A surface that mixes charged and oily side chains poses a double problem: a binder must cover the hydrophobic groups without leaving buried charges unpaired. The target here, a bacterial PilT domain protein, presented such a surface.

Target sequence: MNEKTPAIFLDTDVILDLLLKREPHFISARTLFARIETGQIQGFTSALVLWNIYYLVEKYASRKIARARVAKLRILLSILPVDDRIIEQALQSDIKDFEDAVQLFAARSQGIQTLITRNKKDYPKAEIQVMTPREFLETLYSAG

Starting minibinder, 72 residues: SMTPRQKQFMKLLERAVKKDPELKRRWEVMAKKIEALAAEGKGTEGLNPADAAELEEIHGIVLEYHIFDDNQ

Here is the predicted structure of the unmutated complex.
């Protein structure tokens, strides 16, 4: 049997939509994360994303909450390495935001074929699938 | 038998239903439906659309308890 669990990379904004309950994106983010928790989807992100989440949550809430959120996220998601080659690729890319570039190349370096974001235009020439949470969930429903 | 991820989910569910009697009731109803399907040799793909949506909602609520429970 060649069927395997769908693997997706989650960008910072999708994770924040869950953590900050940002409408109208919260429900689709919650559904993605619930499917990751039950094992129906394998979710990935990078260490840079978790650092950024910690920084933002500490700044706007507290160190205690930031630690709690990151501790749970690192168990729920698989955290991809970021090495010098990924930094070099990010610096040479057309992607405007450096963190977005690092996210894309971290995903590609590990063969992840799908990156989930709210803003597909942030990832020009990605060479992998770039989808919104809603678009991705729709592919799972119609496949069933 | 359950996978490690399924065992983890069941522990999270147990903690959530202790805090939420309505969630407990919803899960008990759903669990009976899942057991009935299992007796027929079927998984949760055998749920009708309304019950499938309810299961998805239950999973979302459990996730919220897991993520947002900052209890010391």
């Amino acid at each position: 049997m060649n069927e395997k669990t769908p693997a997706i990379f989650l960008d910072t904004d999708v994770i924040l939509d869950l953590l900050l309950k940002r409408e109208p994106h919260f429900i689709s983010a919650r559904t993605l994360f619930a499917r990751i928790e039950t094992g129906q989807i394998q979710g990935f992100t990078s260490a840079l994303v978790l650092w950024n989440i910690y920084y933002l949550v500490e700044k706007y809430a507290s160190r205690k909450i930031a630690r709690a959120r990151v501790a749970k996220l690192r168990i729920l998601l698989s955290i991809l390495p970021v090495d010098d080659r990924i930094i070099e690729q990010a610096l040479q890319s057309d992607i405007k935001d450096f963190e977005d570039a690092v996210q894309l190349f971290a995903a590609r370096s590990q063969g992840i074929q799908t990156l989930i974001t709210r803003n597909k235009k942030d990832y020009p020439k990605a060479e992998i699938q770039v989808m919104t949470p809603r678009e991705f969930l729709e592919t799972l429903y119609s496949a069933g | 038998s359950m996978t490690p991820r399924q065992k983890q989910f069941m522990k999270l569910l147990e903690r959530a239903v202790k805090k939420d009697p309505e969630l407990k009731r919803r899960w008990e109803v759903m669990a009976k439906k899942i057991e009935a399907l299992a007796a027929e040799g079927k998984g949760t793909e055998g749920l009708n659309p309304a019950d499938a949506a309810e299961l998805e909602e239950i999973h979302g609520i459990v996730l919220e308890y897991h993520i947002f429970d900052d209890n010391q």

All structures and effects on binding described here were computed rather than measured.

Initially, the binder's third helix supplied most contacts. Its L63 lay against target R30, F33, A34 and E37, while its E56, E57 and E64 formed salt bridges. Each candidate was built from and compared with the best design so far, called the reference.

## Candidate 1

With I67->D/Q72->T, the binder was predicted to bind far more weakly than the reference. Binder I67 had made a backbone hydrogen bond with target R69, whereas Q72 only grazed target K64. No reliable complex emerged. A charge near target L19 and L76 was a plausible cause, although neither substitution was isolated.

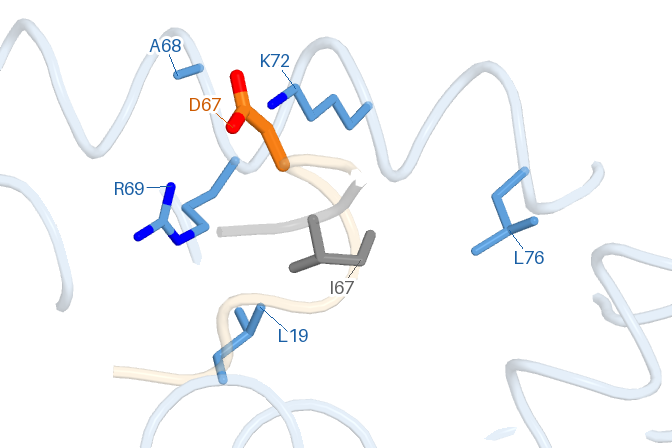
I67->D overlaid on the earlier pose near target L19, A68, R69, K72 and L76, with the old side chain gray, the new orange and target residues blue. Here and below, any dashes link polar atoms that lie close in one sampled model; the text goes by what most predictions agree on, which may be fewer bonds.

## Candidate 2

In the model, V29->A/G60->S appeared to compromise binding severely. Binder V29 had no stable target contact, and G60 just brushed target R30 and A34. With the candidate's placement uncertain, these sparse contacts did not explain the loss.

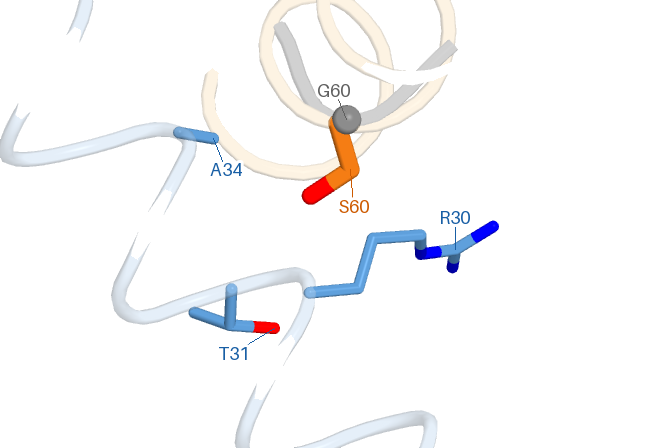
G60->S beside target R30, T31 and A34.

## Candidate 3

Given H66->F, the binder was expected to bind better. Histidine's hydrogen bond to target E37 disappeared, but phenylalanine kept the contacts with target K72 and also reached I75 and L76. Covering this hydrophobic patch apparently outweighed the lost bond. This candidate became the reference.

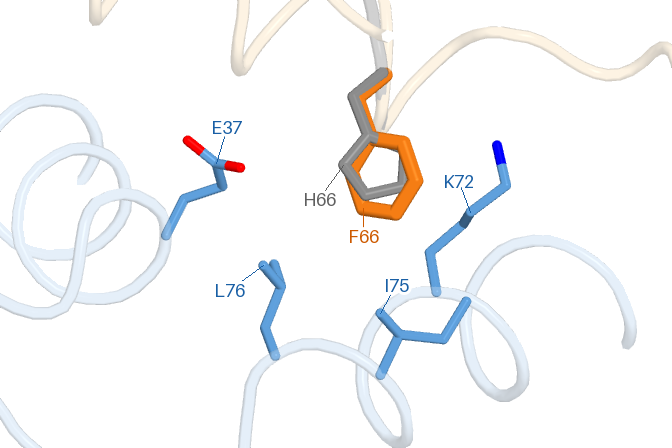
H66->F among target E37, K72, I75 and L76.

## Candidate 4

According to the prediction, E57->P/F68->W/D69->E made the binder much worse at holding the target. Binder E57 had paired with target R30, F68 had rested on target L19, K21 and R69, and D69 had made a backbone hydrogen bond with target K72. No dependable arrangement replaced these. Proline may have distorted the helix, or tryptophan crowded its neighbors.

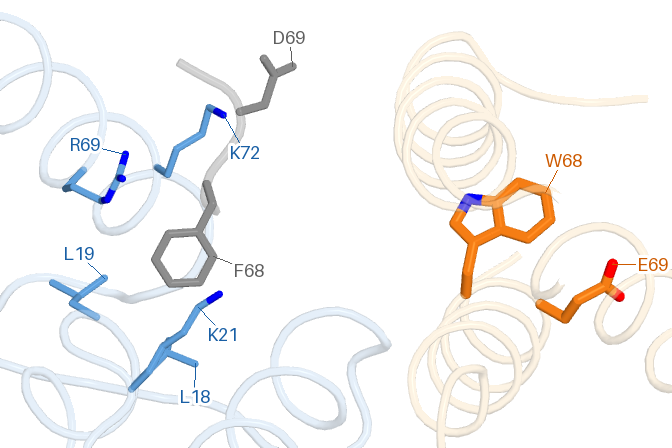
F68->W/D69->E overlaid on the earlier pose near target L18, L19, K21, R69 and K72.

## Candidate 5

After F9->Y, the computed binding strength was essentially undisturbed. Tyrosine settled against target E37 and T38, where phenylalanine had only skimmed E37. Hydrogen bonds appeared elsewhere, but binder R5 and E64 lost packing against target T38 and F26, respectively, perhaps cancelling the gains. The reference kept F9.

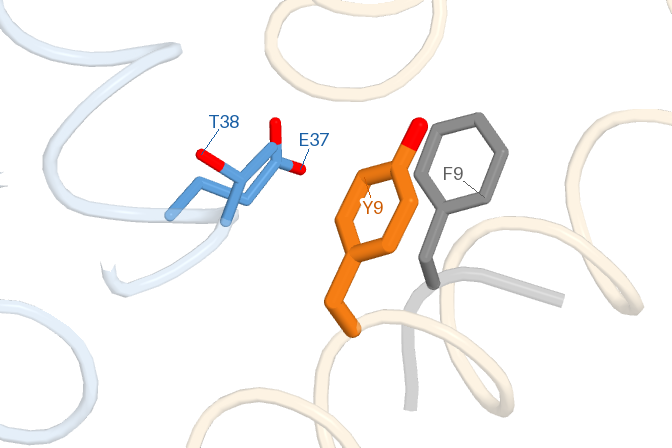
F9->Y beside target E37 and T38.

## Candidate 6

Carrying G60->D/F66->T, the binder was predicted to attach far less firmly, and it could not be placed reliably. Threonine probably lacked phenylalanine's reach toward target I75 and L76, but the charge introduced near target R30 and A34 could also have contributed.

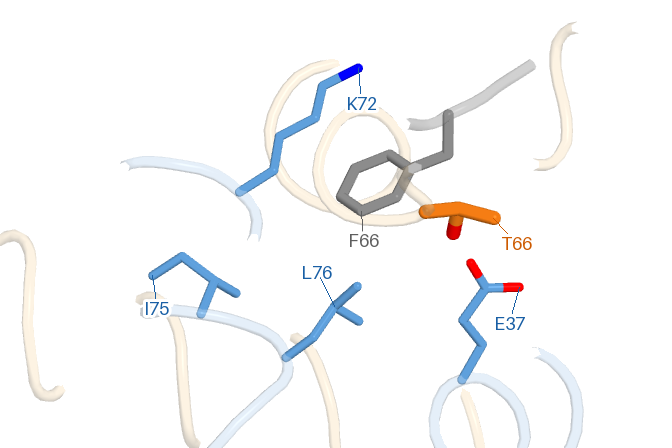
F66->T among target E37, K72, I75 and L76.

## Candidate 7

The Q8->M/L12->H/G60->I candidate was computed to bind more strongly than the reference, and replaced it. Binder M8 packed against target E37, which glutamine had scarcely reached, and H12 added a hydrogen bond to that glutamate. Binder I60 covered target R30 and T31, plausibly filling space left by glycine. Together these gains seemed to outweigh losses that included salt bridges from binder E57 to target R30 and binder E64 to target K21.

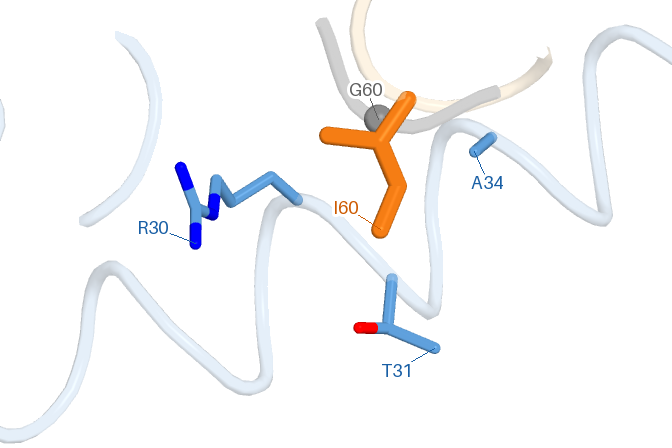
G60->I beside target R30, T31 and A34.

## Candidate 8

R5->N/I67->L appeared neutral in the calculation and was not retained. Binder R5 had hydrogen-bonded to the target backbone at I36 and L76; the shorter asparagine reached I36 and E37. Leucine traded isoleucine's contact with target L76 for L18, L19 and a backbone hydrogen bond with R69. Both positions seemingly exchanged comparable interactions.

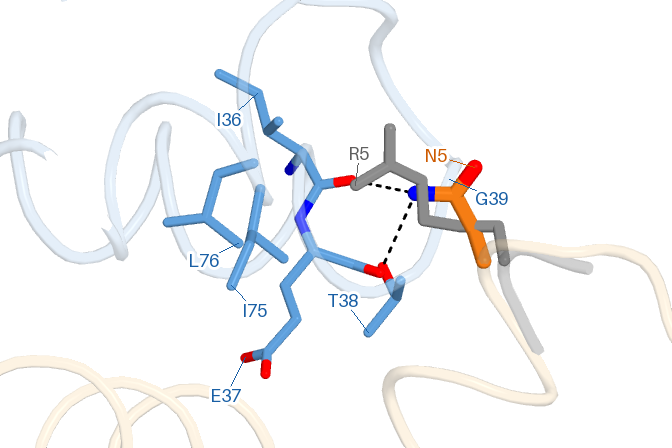
R5->N near target I36, E37, T38, G39, I75 and L76.

## Candidate 9

Given E56->R/F66->E, the binder was expected to bind far worse. No credible complex resulted, but chemistry suggested two reasons. Arginine put a positive charge where binder E56 had paired with target R35, and glutamate put a negative one where binder F66 had covered target I75 and L76.

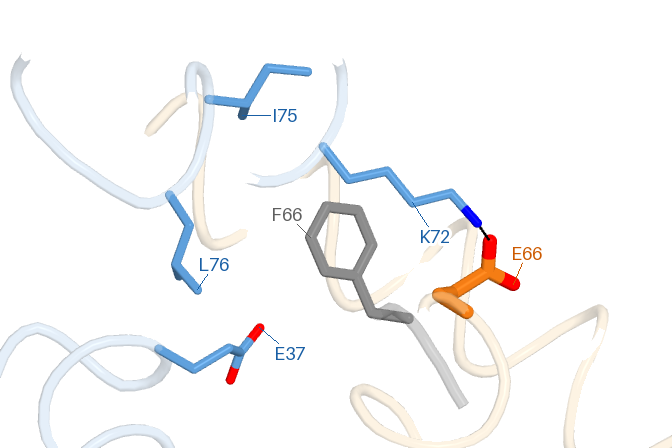
F66->E among target E37, K72, I75 and L76.

## Candidate 10

By prediction, E64->W/Q72->Y left the binder much less able to hold the target, with no well-defined orientation. Tryptophan could not preserve binder E64's salt bridge to target R30. Since binder Q72 had no persistent contact, that bridge was the likelier explanation, though not an isolated one.

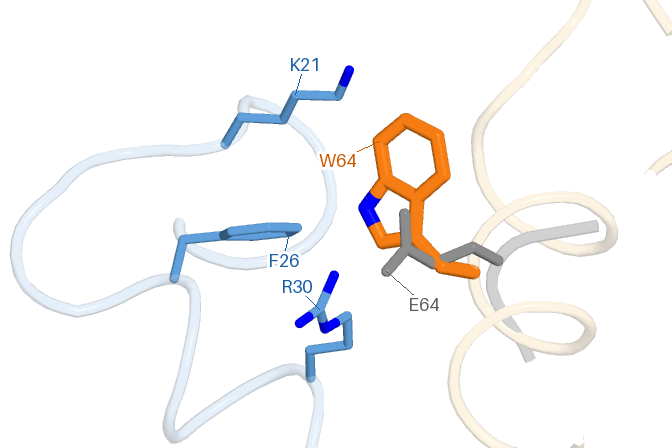
E64->W near target K21, F26 and R30.

## Candidate 11

With M8->P/L63->S/I67->V, the modelled interaction was badly undermined and its geometry uncertain. Binder M8 had touched target E37, I67 target L76, and L63 target R30, F33, A34 and E37. Small, polar serine probably gave up that central packing, while proline may have disrupted the first helix.

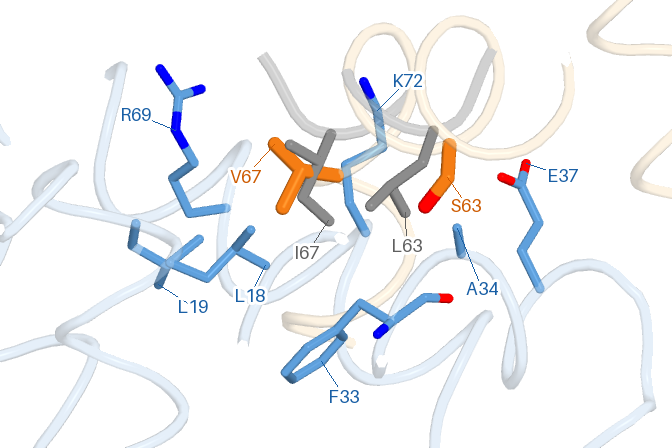
L63->S/I67->V overlaid on the earlier pose near target L18, L19, F33, A34, E37, R69 and K72.

## Candidate 12

Carrying E56->H/H59->L, the binder was expected to attach less firmly. Binder position 56 exchanged its salt bridge with target R35 for packing against T31, a contact that binder I60 lost. Leucine, like histidine before it, rested on target T38, so the missing charge pair offered the simplest interpretation.

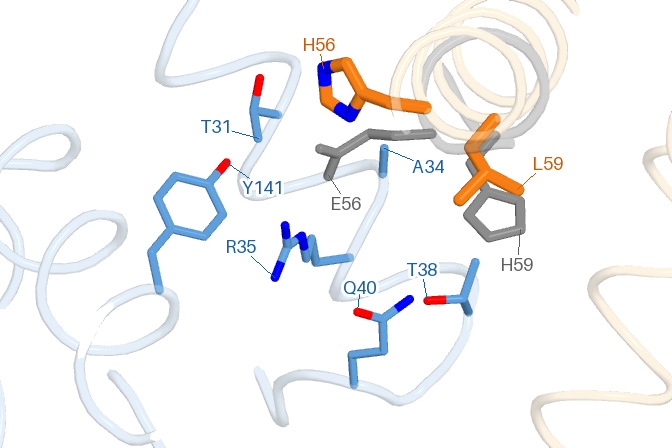
E56->H/H59->L near target T31, A34, R35, T38, Q40 and Y141.

## Candidate 13

The I67->R candidate was predicted to bind far more weakly than the reference. Isoleucine had lain against target L76, and arginine alone sufficed to leave no convincing complex. A long, positive side chain probably suited neither the target's surrounding leucines nor its K72.

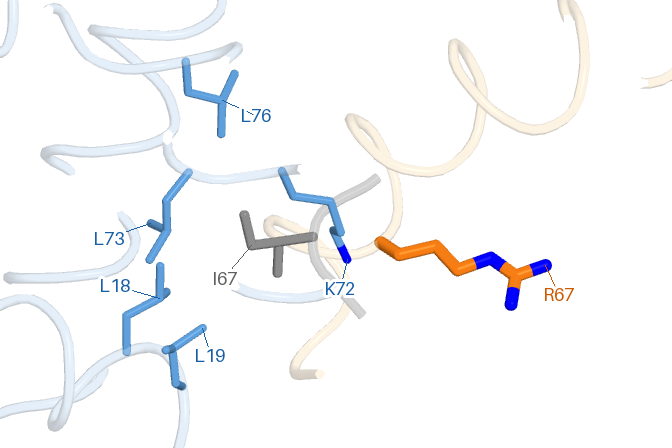
I67->R among target L18, L19, K72, L73 and L76.

## Candidate 14

H12->L/H59->R/F66->H appeared to weaken modelled binding greatly. The replaced residues had contacted target E37, T38 and the I75 and L76 patch, respectively, and their successors could not be positioned with confidence. Binder L12 and H66 had been tolerated initially, suggesting trouble from arginine or from the combination.

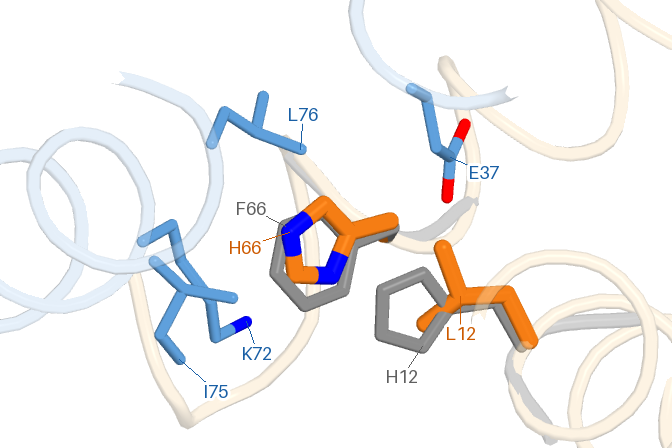
H12->L/F66->H overlaid on the earlier pose near target E37, K72, I75 and L76.

## Candidate 15

Given R5->I/E56->D/H59->S, the binder was predicted to bind worse. Aspartate preserved the bridge to target R35, but isoleucine packed against target E37, I75 and L76 without arginine's hydrogen bonds. Serine touched target A34 instead of T38. Binder H12 also lost target E37, suggesting a shifted interface whose new packing did not repay its losses.

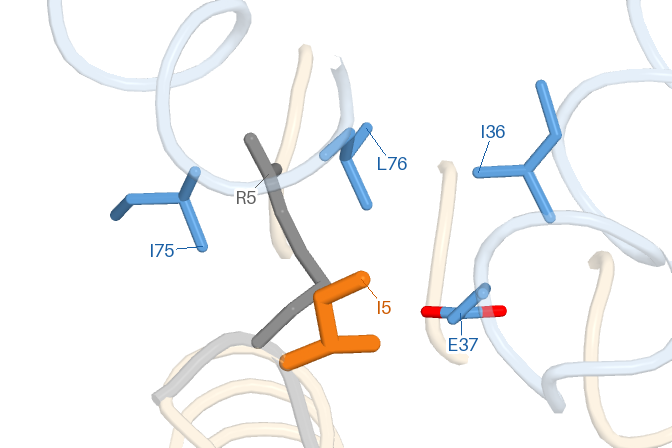
R5->I, with the old binder overlaid on the new pose, near target I36, E37, I75 and L76.

## Candidate 16

According to the prediction, F9->Y/Q72->N made the binder better at holding the target, and both substitutions were kept. Tyrosine retained phenylalanine's contacts with target E37 and T38, while asparagine brought the binder's previously unengaged last residue lightly against target A68 and K72. These small differences did not clearly explain the gain, and F9->Y alone had been neutral in an earlier background.

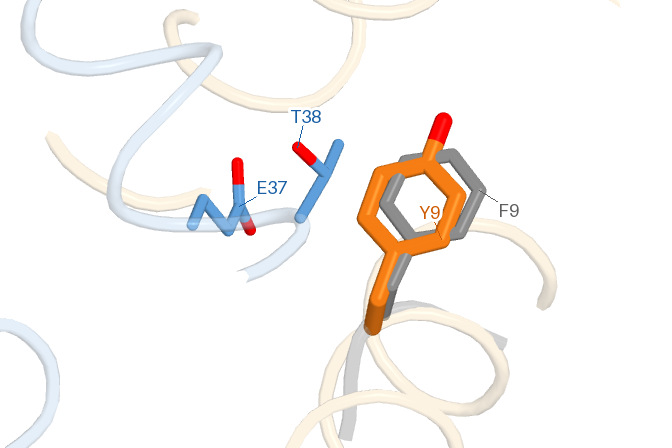
F9->Y beside target E37 and T38.

## Candidate 17

After K24->A/N48->S/A50->E, the computed interaction was about as strong as before. None of these binder positions steadily touched the target in either form, although binder I67 shifted from target K72 to L76. The reference stood.

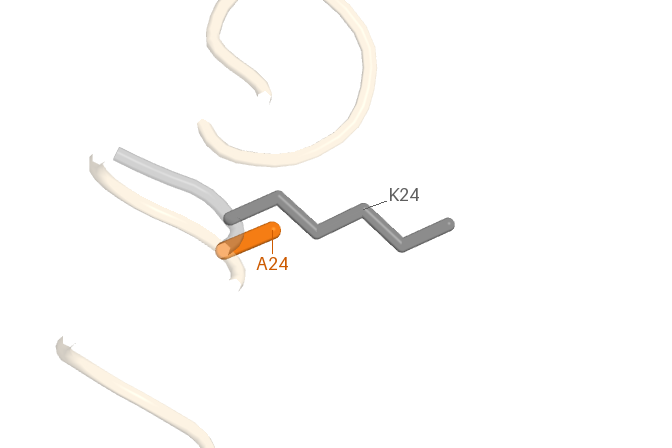
K24->A, with no target residue near enough to draw.

## What the predictions favored

Candidate 16 was the best overall, with far stronger predicted binding than the start and a confidently modelled interface. It carried Q8->M/F9->Y/L12->H/G60->I/H66->F/Q72->N.

Final sequence: SMTPRQKMYMKHLERAVKKDPELKRRWEVMAKKIEALAAEGKGTEGLNPADAAELEEIHIIVLEYFIFDDNN

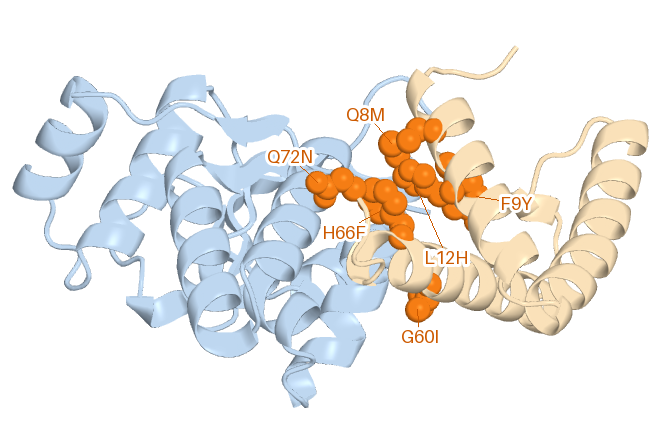
The final complex, with the target pale blue, the binder pale orange and side chains differing from the start as orange spheres.

The predictions favored a hydrophobic face on the binder's third helix: I60 and L63 near target R30, F66 on target I75 and L76, and an aliphatic residue at 67 beside F68 near target L19. Single substitutions supported the choices at 66 and 67 most directly; the rest relied on contacts and grouped changes.

Around that face, acidic binder residues at 56, 64 and 70 paired with target R35, R30 and R69, respectively. Binder R5 donated hydrogen bonds to the target backbone, M8, aromatic Y9 and hydrogen-bonding H12 gathered around target E37, and H59 covered target T38. The predictions disfavored candidates that put charge at binder 66 or 67, removed the acids at 56 or 64, made 63 small and polar, or introduced proline into an interface helix.